Editing a nanobody against a DUF2249 domain-containing protein

The target was a DUF2249 domain-containing protein from Betaproteobacteria.

Target sequence: MNATTIDRIVVPTVPREQRHATIFARFDALAVGGAFEILNDHDPMPLYFQFDQLRAGQFTWDYLQRGPEEFLVRIGRTRAGAAAGAVENCGDDSTSGCACSGT

Starting nanobody, numbered sequentially along the chain: QVQLQQSGGGLVQAGGSLRLSCAASGRTLDTYFTGWFRQAPGKEREFVGGISWGGGSPTYADSVRGRFTISRDDAKATVYLQMNSLKPEDTAVYYCATIRTSSSGTVTPGNIIWGQGTQVTVSS

Backbone model:
């Protein structure tokens, strides 16, 4: 069974000031390997740059539809942030594996 | 392949105007999006506005909406940020960034080209 179900946020239906927080909260709730979609009436590329700044190396970004009227993007999670889920605990270093989580 | 050269910054009094330029040295046929960003000392970089070749009007951050305008000149491969009614809180280093189109629709950091940054200082 899939660990997560692909889910879609229709961005224009979310109040403007809540859009980024809503999207980042949904991303942070994904398991590694999970993904969700955003559907927007204009190019959401500005959000890509926020992900690149705030979640670098942790996400994927794939346009499924590139306008002109609707933009559909799939955002996937490829690794946990600090504490988002048990890093393999690693955790920091120790272990194992986990020494791999560098800083 | 594409490189970005920024110009147009400087010192200006509050209420004044500046126009920033972001010129690509290669052809922009495969450029998909150009955005403007700024970072004030001690603060996170924030989005200012951007324009897509894929369609639609430019978009703007709320803090600059109505005061800043983005346009482009395809013949010069240049995107402009016209900044009017400048305030001291607009003081920052301004960066442009552009993204090249990928046939797969996938965007990675290797698709992003950043300009070198230009200082804008608004004195009161």
């Amino acid at each position: 069974m899939n660990a997560t179900t692909i889910d879609r946020i229709v961005v224009p239906t979310v109040p403007r000031e809540q859009r980024h927080a809503t999207i980042f909260a949904r991303f942070d709730a994904l398991a590694v390997g999970g993904a969700f979609e955003i559907l927007n009436d204009h190019d959401p590329m500005p959000l890509y740059f926020q992900f690149d700044q705030l979640r670098a190396g942790q996400f994927t970004w794939d346009y499924l539809q590139r306008g002109p009227e609707e933009f559909l993007v799939r955002i996937g999670r490829t690794r946990a942030g600090a504490a988002a889920g048990a890093v393999e605990n690693c955790g920091d270093d120790s272990t194992s594996g986990c020494a791999c989580s560098g800083t | 392949q594409v490189q970005l050269q920024q110009s147009g910054g400087g010192l200006v009094q509050a209420g004044g105007s500046l126009r920033l330029s972001c010129a690509a040295s290669g052809r922009t046929l495969d450029t998909y999006f150009t955005g403007w960003f700024r970072q004030a000392p001690g603060k996170e970089r924030e989005f200012v506005g951007g324009i897509s070749w894929g369609g639609g009007s430019p978009t703007y951050a709320d803090s600059v909406r109505g005061r800043f305008t983005i346009s482009r000149d395809d013949a010069k491969a240049t995107v402009y940020l016209q900044m009017n009614s400048l305030k001291p809180e607009d003081t920052a280093v301004y960066y442009c960034a552009t993204i090249r189109t990928s046939s797969s629709g996938t965007v990675t950091p290797g698709n992003i080209i950043w300009g070198q940054g230009t200082q804008v200082t608004v004195s009161s």

All structures and binding outcomes described here were computed, and none was measured in an experiment.

The starting nanobody served as the first reference. The first mutant carried Ser52Arg in CDR2, where the serine hydrogen-bonded to target Asp43. The predicted outcome was a less stable complex. Arginine formed a salt bridge with target Asp43 and reached Phe71, so the contacts did not explain the loss.

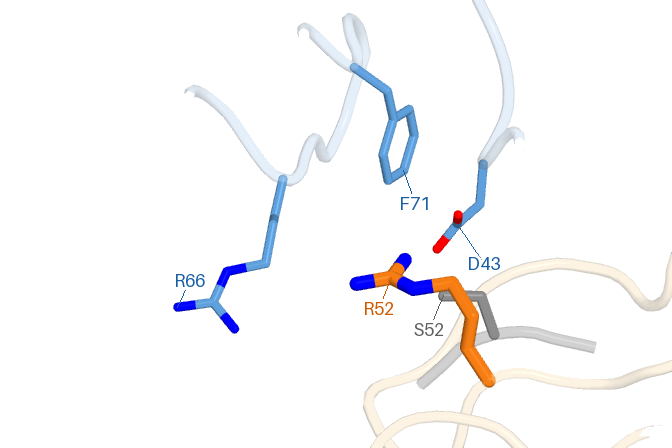
Ser52Arg near target Asp43, Arg66 and Phe71, with the old side chain gray, the new one orange and target residues blue. Throughout, dashed lines are the polar contacts of just the one model drawn; the text follows the consensus of the predictions, so the two can differ.

Tyr32Arg, in CDR1, replaced a ring that hydrogen-bonded to target Asp43 and lay against Asp43, Met45, Tyr63 and Arg66. The edit probably made little difference to predicted binding. Arginine touched only the like-charged target Arg66, which also gained a backbone hydrogen bond from binder Ser103, perhaps in compensation.

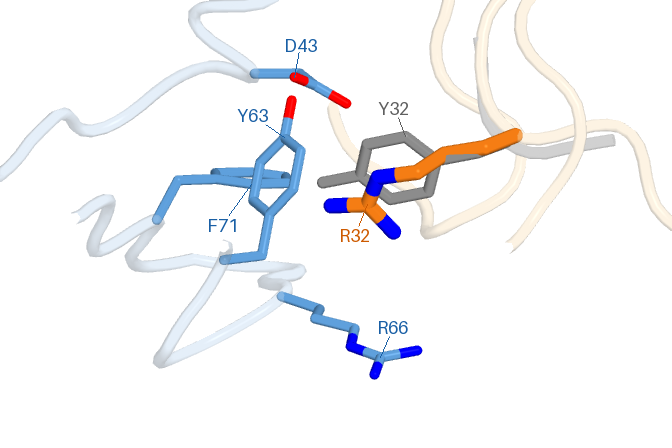
Tyr32Arg with target Asp43, Tyr63, Arg66 and Phe71, the old binder laid onto the new pose.

Val107Phe changed a CDR3 residue that nestled against target Tyr48, Trp61 and Tyr63 and made a backbone-to-backbone hydrogen bond with Trp61. Introducing it was expected to lower binding. Phenylalanine kept these contacts and added target Met45, but may have been too bulky for this aromatic site.

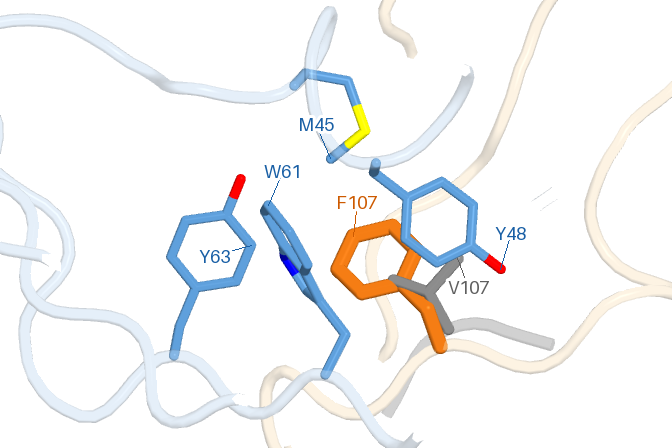
Val107Phe with target Met45, Tyr48, Trp61 and Tyr63, the old binder laid onto the new pose.

Tyr32Met again removed the tyrosine's contacts with target Asp43, Met45, Tyr63 and Arg66. The modelled complex was about as stable as the reference. Methionine touched only target Tyr63, suggesting that the tyrosine mattered less than its many contacts implied.

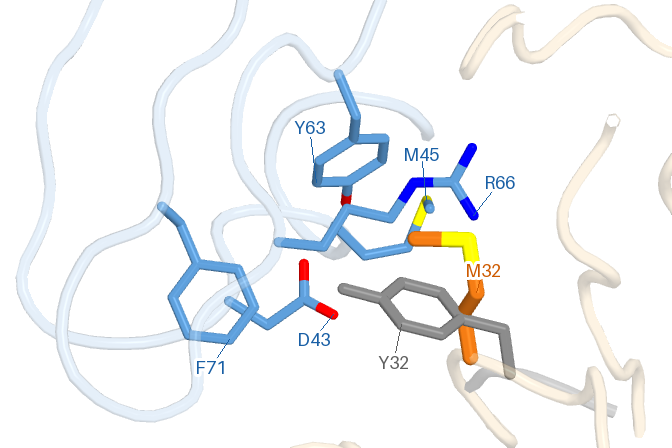
Tyr32Met with target Asp43, Met45, Tyr63, Arg66 and Phe71.

Phe33Trp altered a CDR1 ring that rested on target Met45 and Phe49. The edit probably improved predicted binding, and this mutant became the reference. Tryptophan kept both partners and reached target Asp43 and Pro46, its broader ring likely covering more of the hydrophobic helix face.

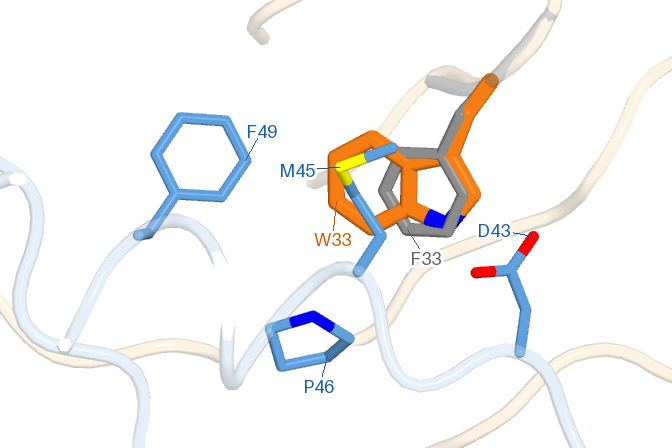
Phe33Trp with target Asp43, Met45, Pro46 and Phe49, the old binder laid onto the new pose.

Thr101Ile replaced a CDR3 threonine that only grazed target Arg66. Introducing it was expected to raise binding, and it joined Trp33 in the reference. Isoleucine lay against target Tyr63 and Arg66, although binder Ser52 lost its hydrogen bond to target Asp43. A larger nonpolar group plausibly suited the tyrosine ring and the arginine's aliphatic stem.

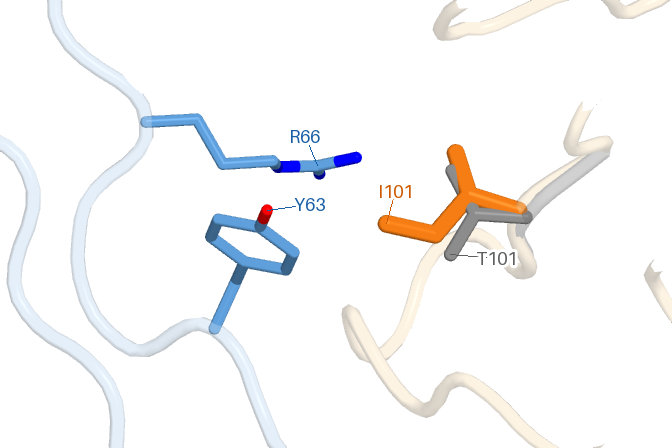
Thr101Ile with target Tyr63 and Arg66.

Ser52Arg was then tried in this background, where the serine merely brushed target Asp43. The predicted outcome was an essentially unchanged complex. Arginine touched target Asp43 and Phe71 without a salt bridge. The edit may have cost less this time because the serine had no hydrogen bond left to lose.

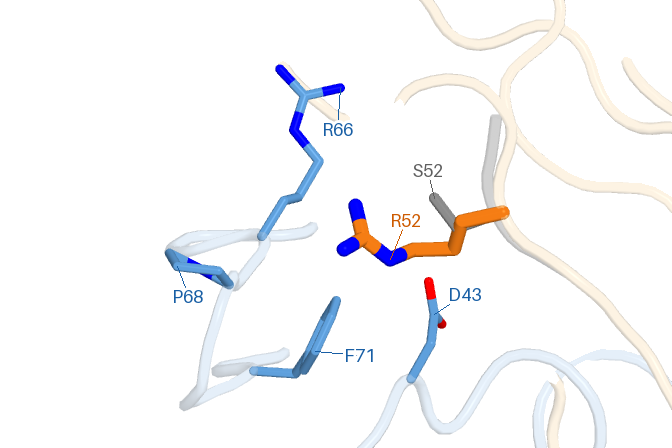
Ser52Arg with target Asp43, Arg66, Pro68 and Phe71.

Ile101Val/Ser102Gly shortened two CDR3 residues, the first touching target Tyr63 and Arg66 and the second just skimming Arg66. The pair probably impaired predicted binding. Both positions kept their partners, but binder Tyr32 lost contact with target Asp43 and Met45. Reduced bulk or a looser loop could have been responsible.

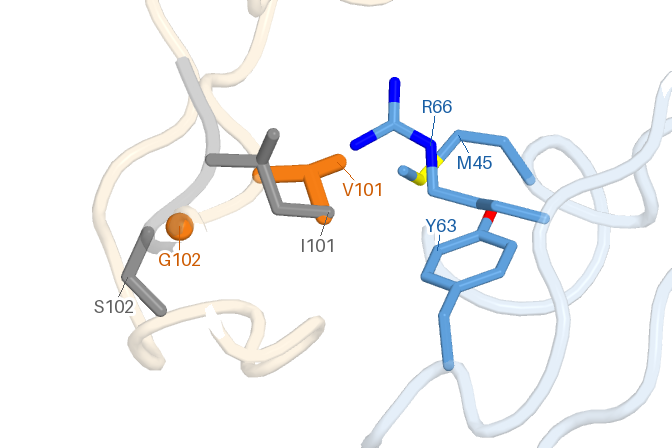
Ile101Val/Ser102Gly with target Met45, Tyr63 and Arg66.

Ile99Val/Ile112Asp changed two CDR3 isoleucines, the first against target Met45 and Phe49 and the second against Tyr48 and Phe49. Introducing the pair was expected to raise binding, and both edits entered the reference. Val99 kept its partners, while Asp112 touched and hydrogen-bonded to target Tyr48 despite lying near the like-charged Asp52. Binder Thr106 settled against target Asp62, and binder Thr108 lost a backbone hydrogen bond to target Tyr48. A polar partner may have suited that tyrosine's hydroxyl, but neither edit could be credited alone.

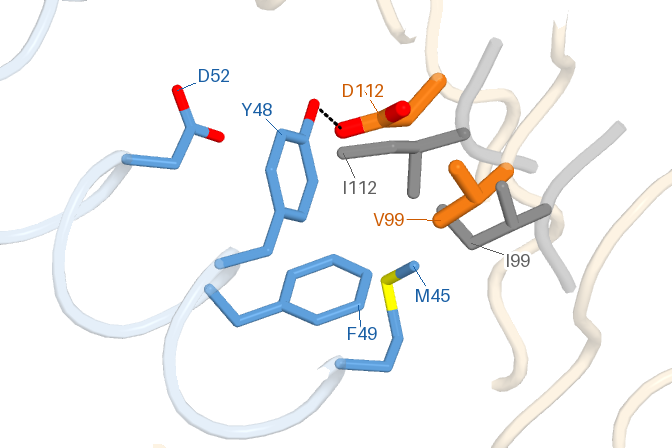
Ile99Val/Ile112Asp with target Met45, Tyr48, Phe49 and Asp52.

Gly105Val added a side chain where the CDR3 backbone hydrogen-bonded to that of target Tyr63. The predicted outcome was a much less stable complex. The bond survived, and binder Val99 gained contact with target Tyr48, so the contacts gave no explanation. The loop may have needed a backbone shape that glycine adopts most easily.

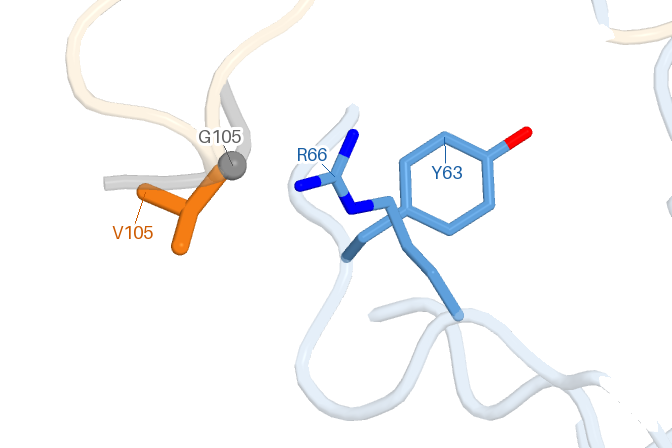
Gly105Val with target Tyr63 and Arg66.

Gly110Pro replaced a CDR3 glycine in faint contact with target Tyr48. The edit probably impaired predicted binding severely. Proline made no lasting contact with the target, and its rigid ring may have distorted the loop.

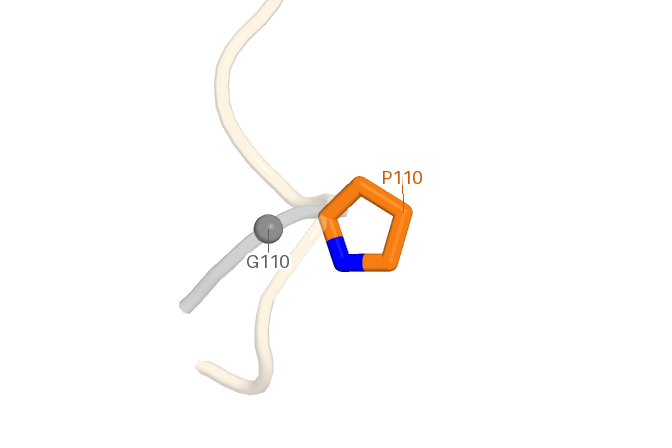
Gly110Pro, with no target residue close enough to be drawn.

Gly105Pro returned to the glycine paired with the backbone of target Tyr63. Introducing it was expected to lower binding sharply. Proline, which lacks an amide hydrogen, lost that bond and only grazed target Trp61, Asp62 and Tyr63. Binder Ile101 left target Arg66, while binder Trp33 gained target Asp43. Together with the valine mutant, this suggested a need for glycine's smallness or flexibility.

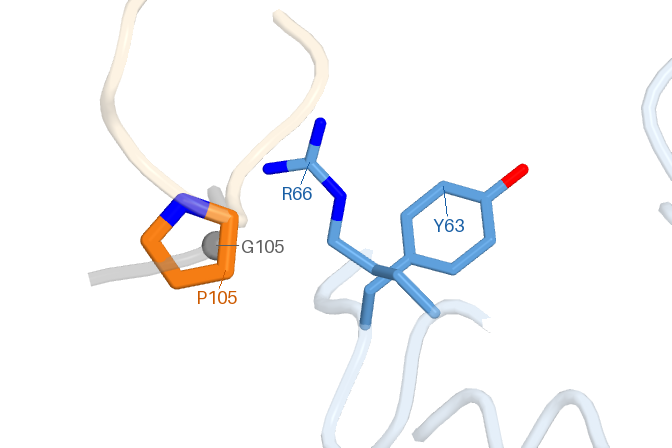
Gly105Pro with target Tyr63 and Arg66.

Thr106Ser/Asp112Thr changed two CDR3 residues that touched and hydrogen-bonded to target Asp62 and Tyr48, respectively. The modelled complex was destabilized. Ser106 kept its hydrogen bond but lost the packing, and Thr112 traded target Tyr48 for Phe49. Binder Thr108 regained its backbone bond to target Tyr48, apparently too little to offset one or both losses.

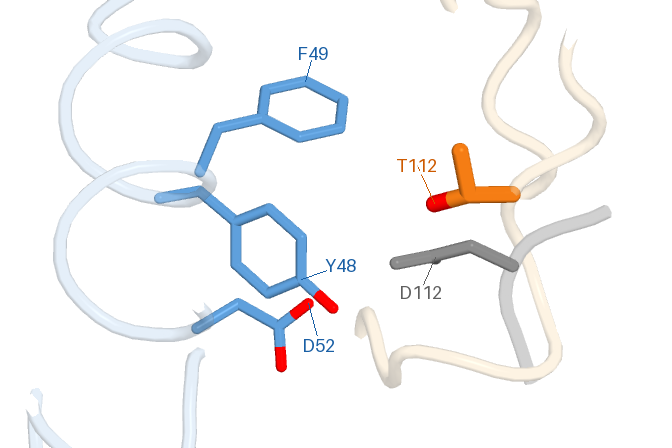
Asp112Thr with target Tyr48, Phe49 and Asp52.

Ile101Tyr put a ring in place of the isoleucine lying against target Tyr63 and Arg66. The edit probably impaired predicted binding greatly. Tyrosine kept both partners and binder Ser52 regained its hydrogen bond to target Asp43, but binder Tyr32 lost target Asp43 and Tyr63. The new ring likely crowded its CDR1 neighbor.

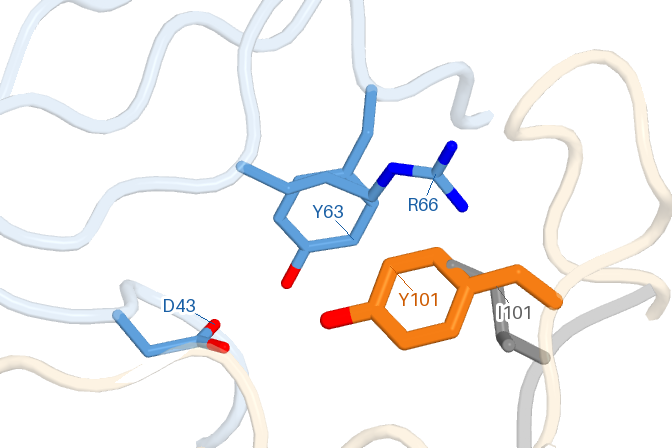
Ile101Tyr with target Asp43, Tyr63 and Arg66.

Trp33Leu removed the ring that now covered target Met45 and Phe49. Introducing it was expected to lower binding steeply. Leucine touched target Met45 and Tyr63 but not Phe49, and binder Tyr32 lost target Asp43 and Tyr63. New contacts from binder Val99 to target Tyr48, and from the binder Gly110 backbone to target Asp52, seemed a poor substitute for aromatic packing.

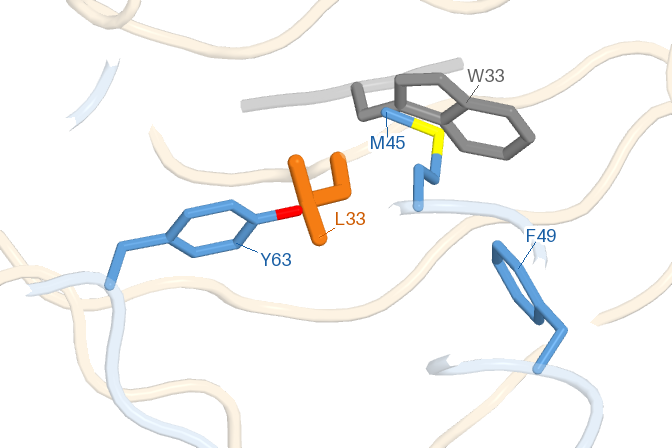
Trp33Leu with target Met45, Phe49 and Tyr63.

Val107Leu lengthened the residue seated among target Tyr48, Trp61 and Tyr63. The predicted outcome was a less stable complex. Like phenylalanine, leucine kept the backbone bond and existing partners and added target Met45. The site apparently preferred valine's compact, beta-branched shape, which also favors an extended backbone.

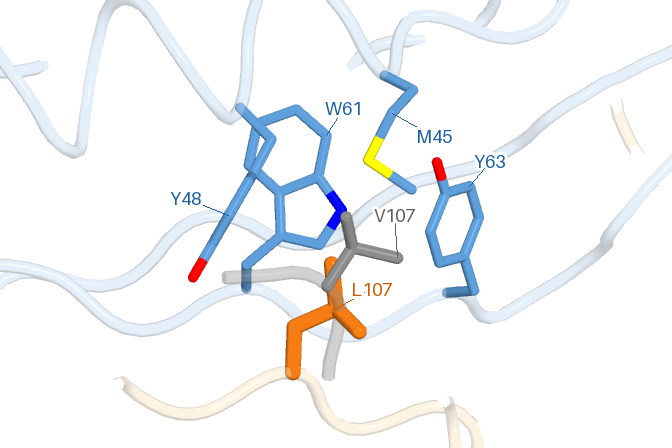
Val107Leu with target Met45, Tyr48, Trp61 and Tyr63.

Val99Pro/Pro109Asn changed a valine touching target Met45 and Phe49 and a CDR3 proline touching target Phe59. The pair probably impaired predicted binding severely. Those contacts persisted, Asn109 added target Tyr48, and binder Trp33 added target Pro46. The contacts thus did not explain the loss, though adding or removing a proline could have strained the loop.

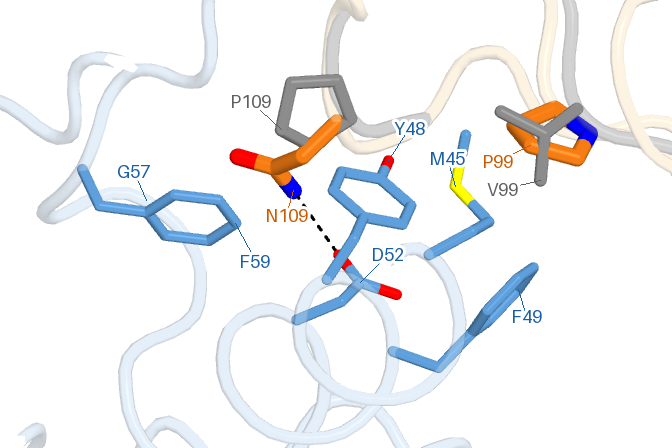
Val99Pro/Pro109Asn with target Met45, Tyr48, Phe49, Asp52, Gly57 and Phe59, the old binder laid onto the new pose.

Trp33Gly/Val107Met replaced both the ring over target Met45 and Phe49 and the valine beside target Tyr48, Trp61 and Tyr63. Introducing the pair was expected to lower binding greatly. Gly33 scarcely reached target Met45, whereas Met107 kept the valine's contacts. The missing ring was a likely cause, but methionine may have contributed.

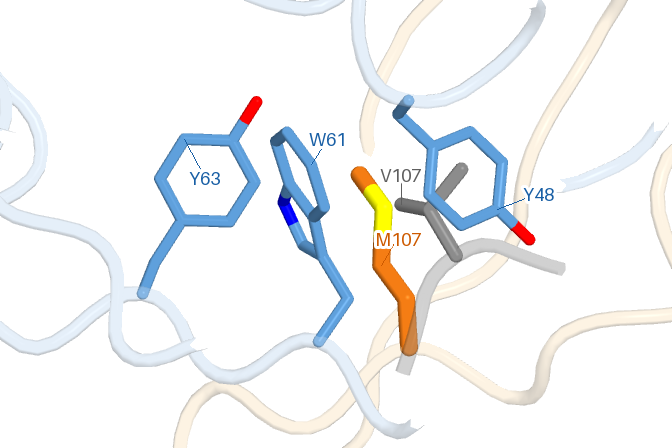
Val107Met with target Tyr48, Trp61 and Tyr63.

Trp33Ile put a branched aliphatic side chain in place of the ring on target Met45 and Phe49. The modelled complex was strongly destabilized. The nanobody shifted its pose, and the contacts changed much as with leucine: Ile33 touched target Met45 and Tyr63 but not Phe49, and binder Tyr32 lost target Asp43 and Tyr63. Hydrophobicity without a broad ring appeared insufficient here.

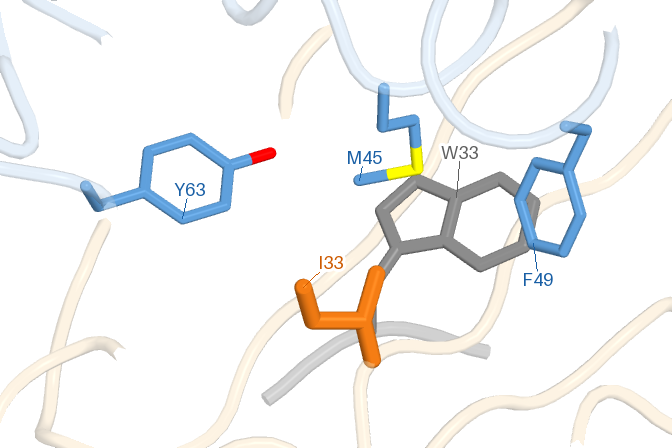
Trp33Ile with target Met45, Phe49 and Tyr63.

The best design was Phe33Trp/Ile99Val/Thr101Ile/Ile112Asp. It was predicted to bind far better than the starting nanobody, with a confidently modelled interface.

Final sequence: QVQLQQSGGGLVQAGGSLRLSCAASGRTLDTYWTGWFRQAPGKEREFVGGISWGGGSPTYADSVRGRFTISRDDAKATVYLQMNSLKPEDTAVYYCATVRISSSGTVTPGNDIWGQGTQVTVSS

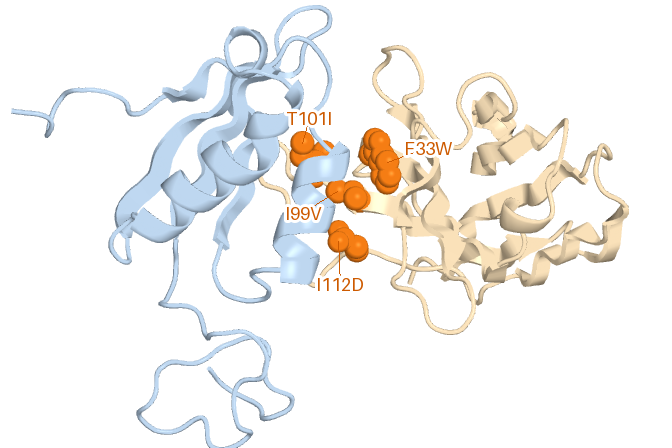
The whole final complex, with the target pale blue, the binder pale orange and side chains that differ from the start as orange spheres.

The predictions favored a binder that covered the target's hydrophobic helix face and paired with the neighboring strand. Target Met45 and Phe49 were best served by a large aromatic residue at binder position 33, preferably tryptophan, alongside Val99. The unedited framework residues Phe37 and Trp114 also touched target Phe49, while binder Phe47 met target Pro46 and binder Glu44 hydrogen-bonded to target Gln53.

Along the strand, the predictions favored glycine at binder position 105 and compact valine at 107, whose backbones bonded to target Tyr63 and Trp61. A medium-sized aliphatic residue, isoleucine, suited binder position 101 against target Tyr63 and Arg66. Hydrogen-bonding side chains at binder positions 106 and 112 met target Asp62 and Tyr48, though their value was tested only in paired edits.

The predictions disfavored removing the ring at binder position 33, placing one at 101, enlarging Val107, replacing Gly105 or putting proline at 110. Binder position 32 tolerated arginine and methionine, and arginine at 52 brought no gain. Extra contacts alone were a poor guide, since side-chain fit and CDR3 backbone shape appeared to matter more.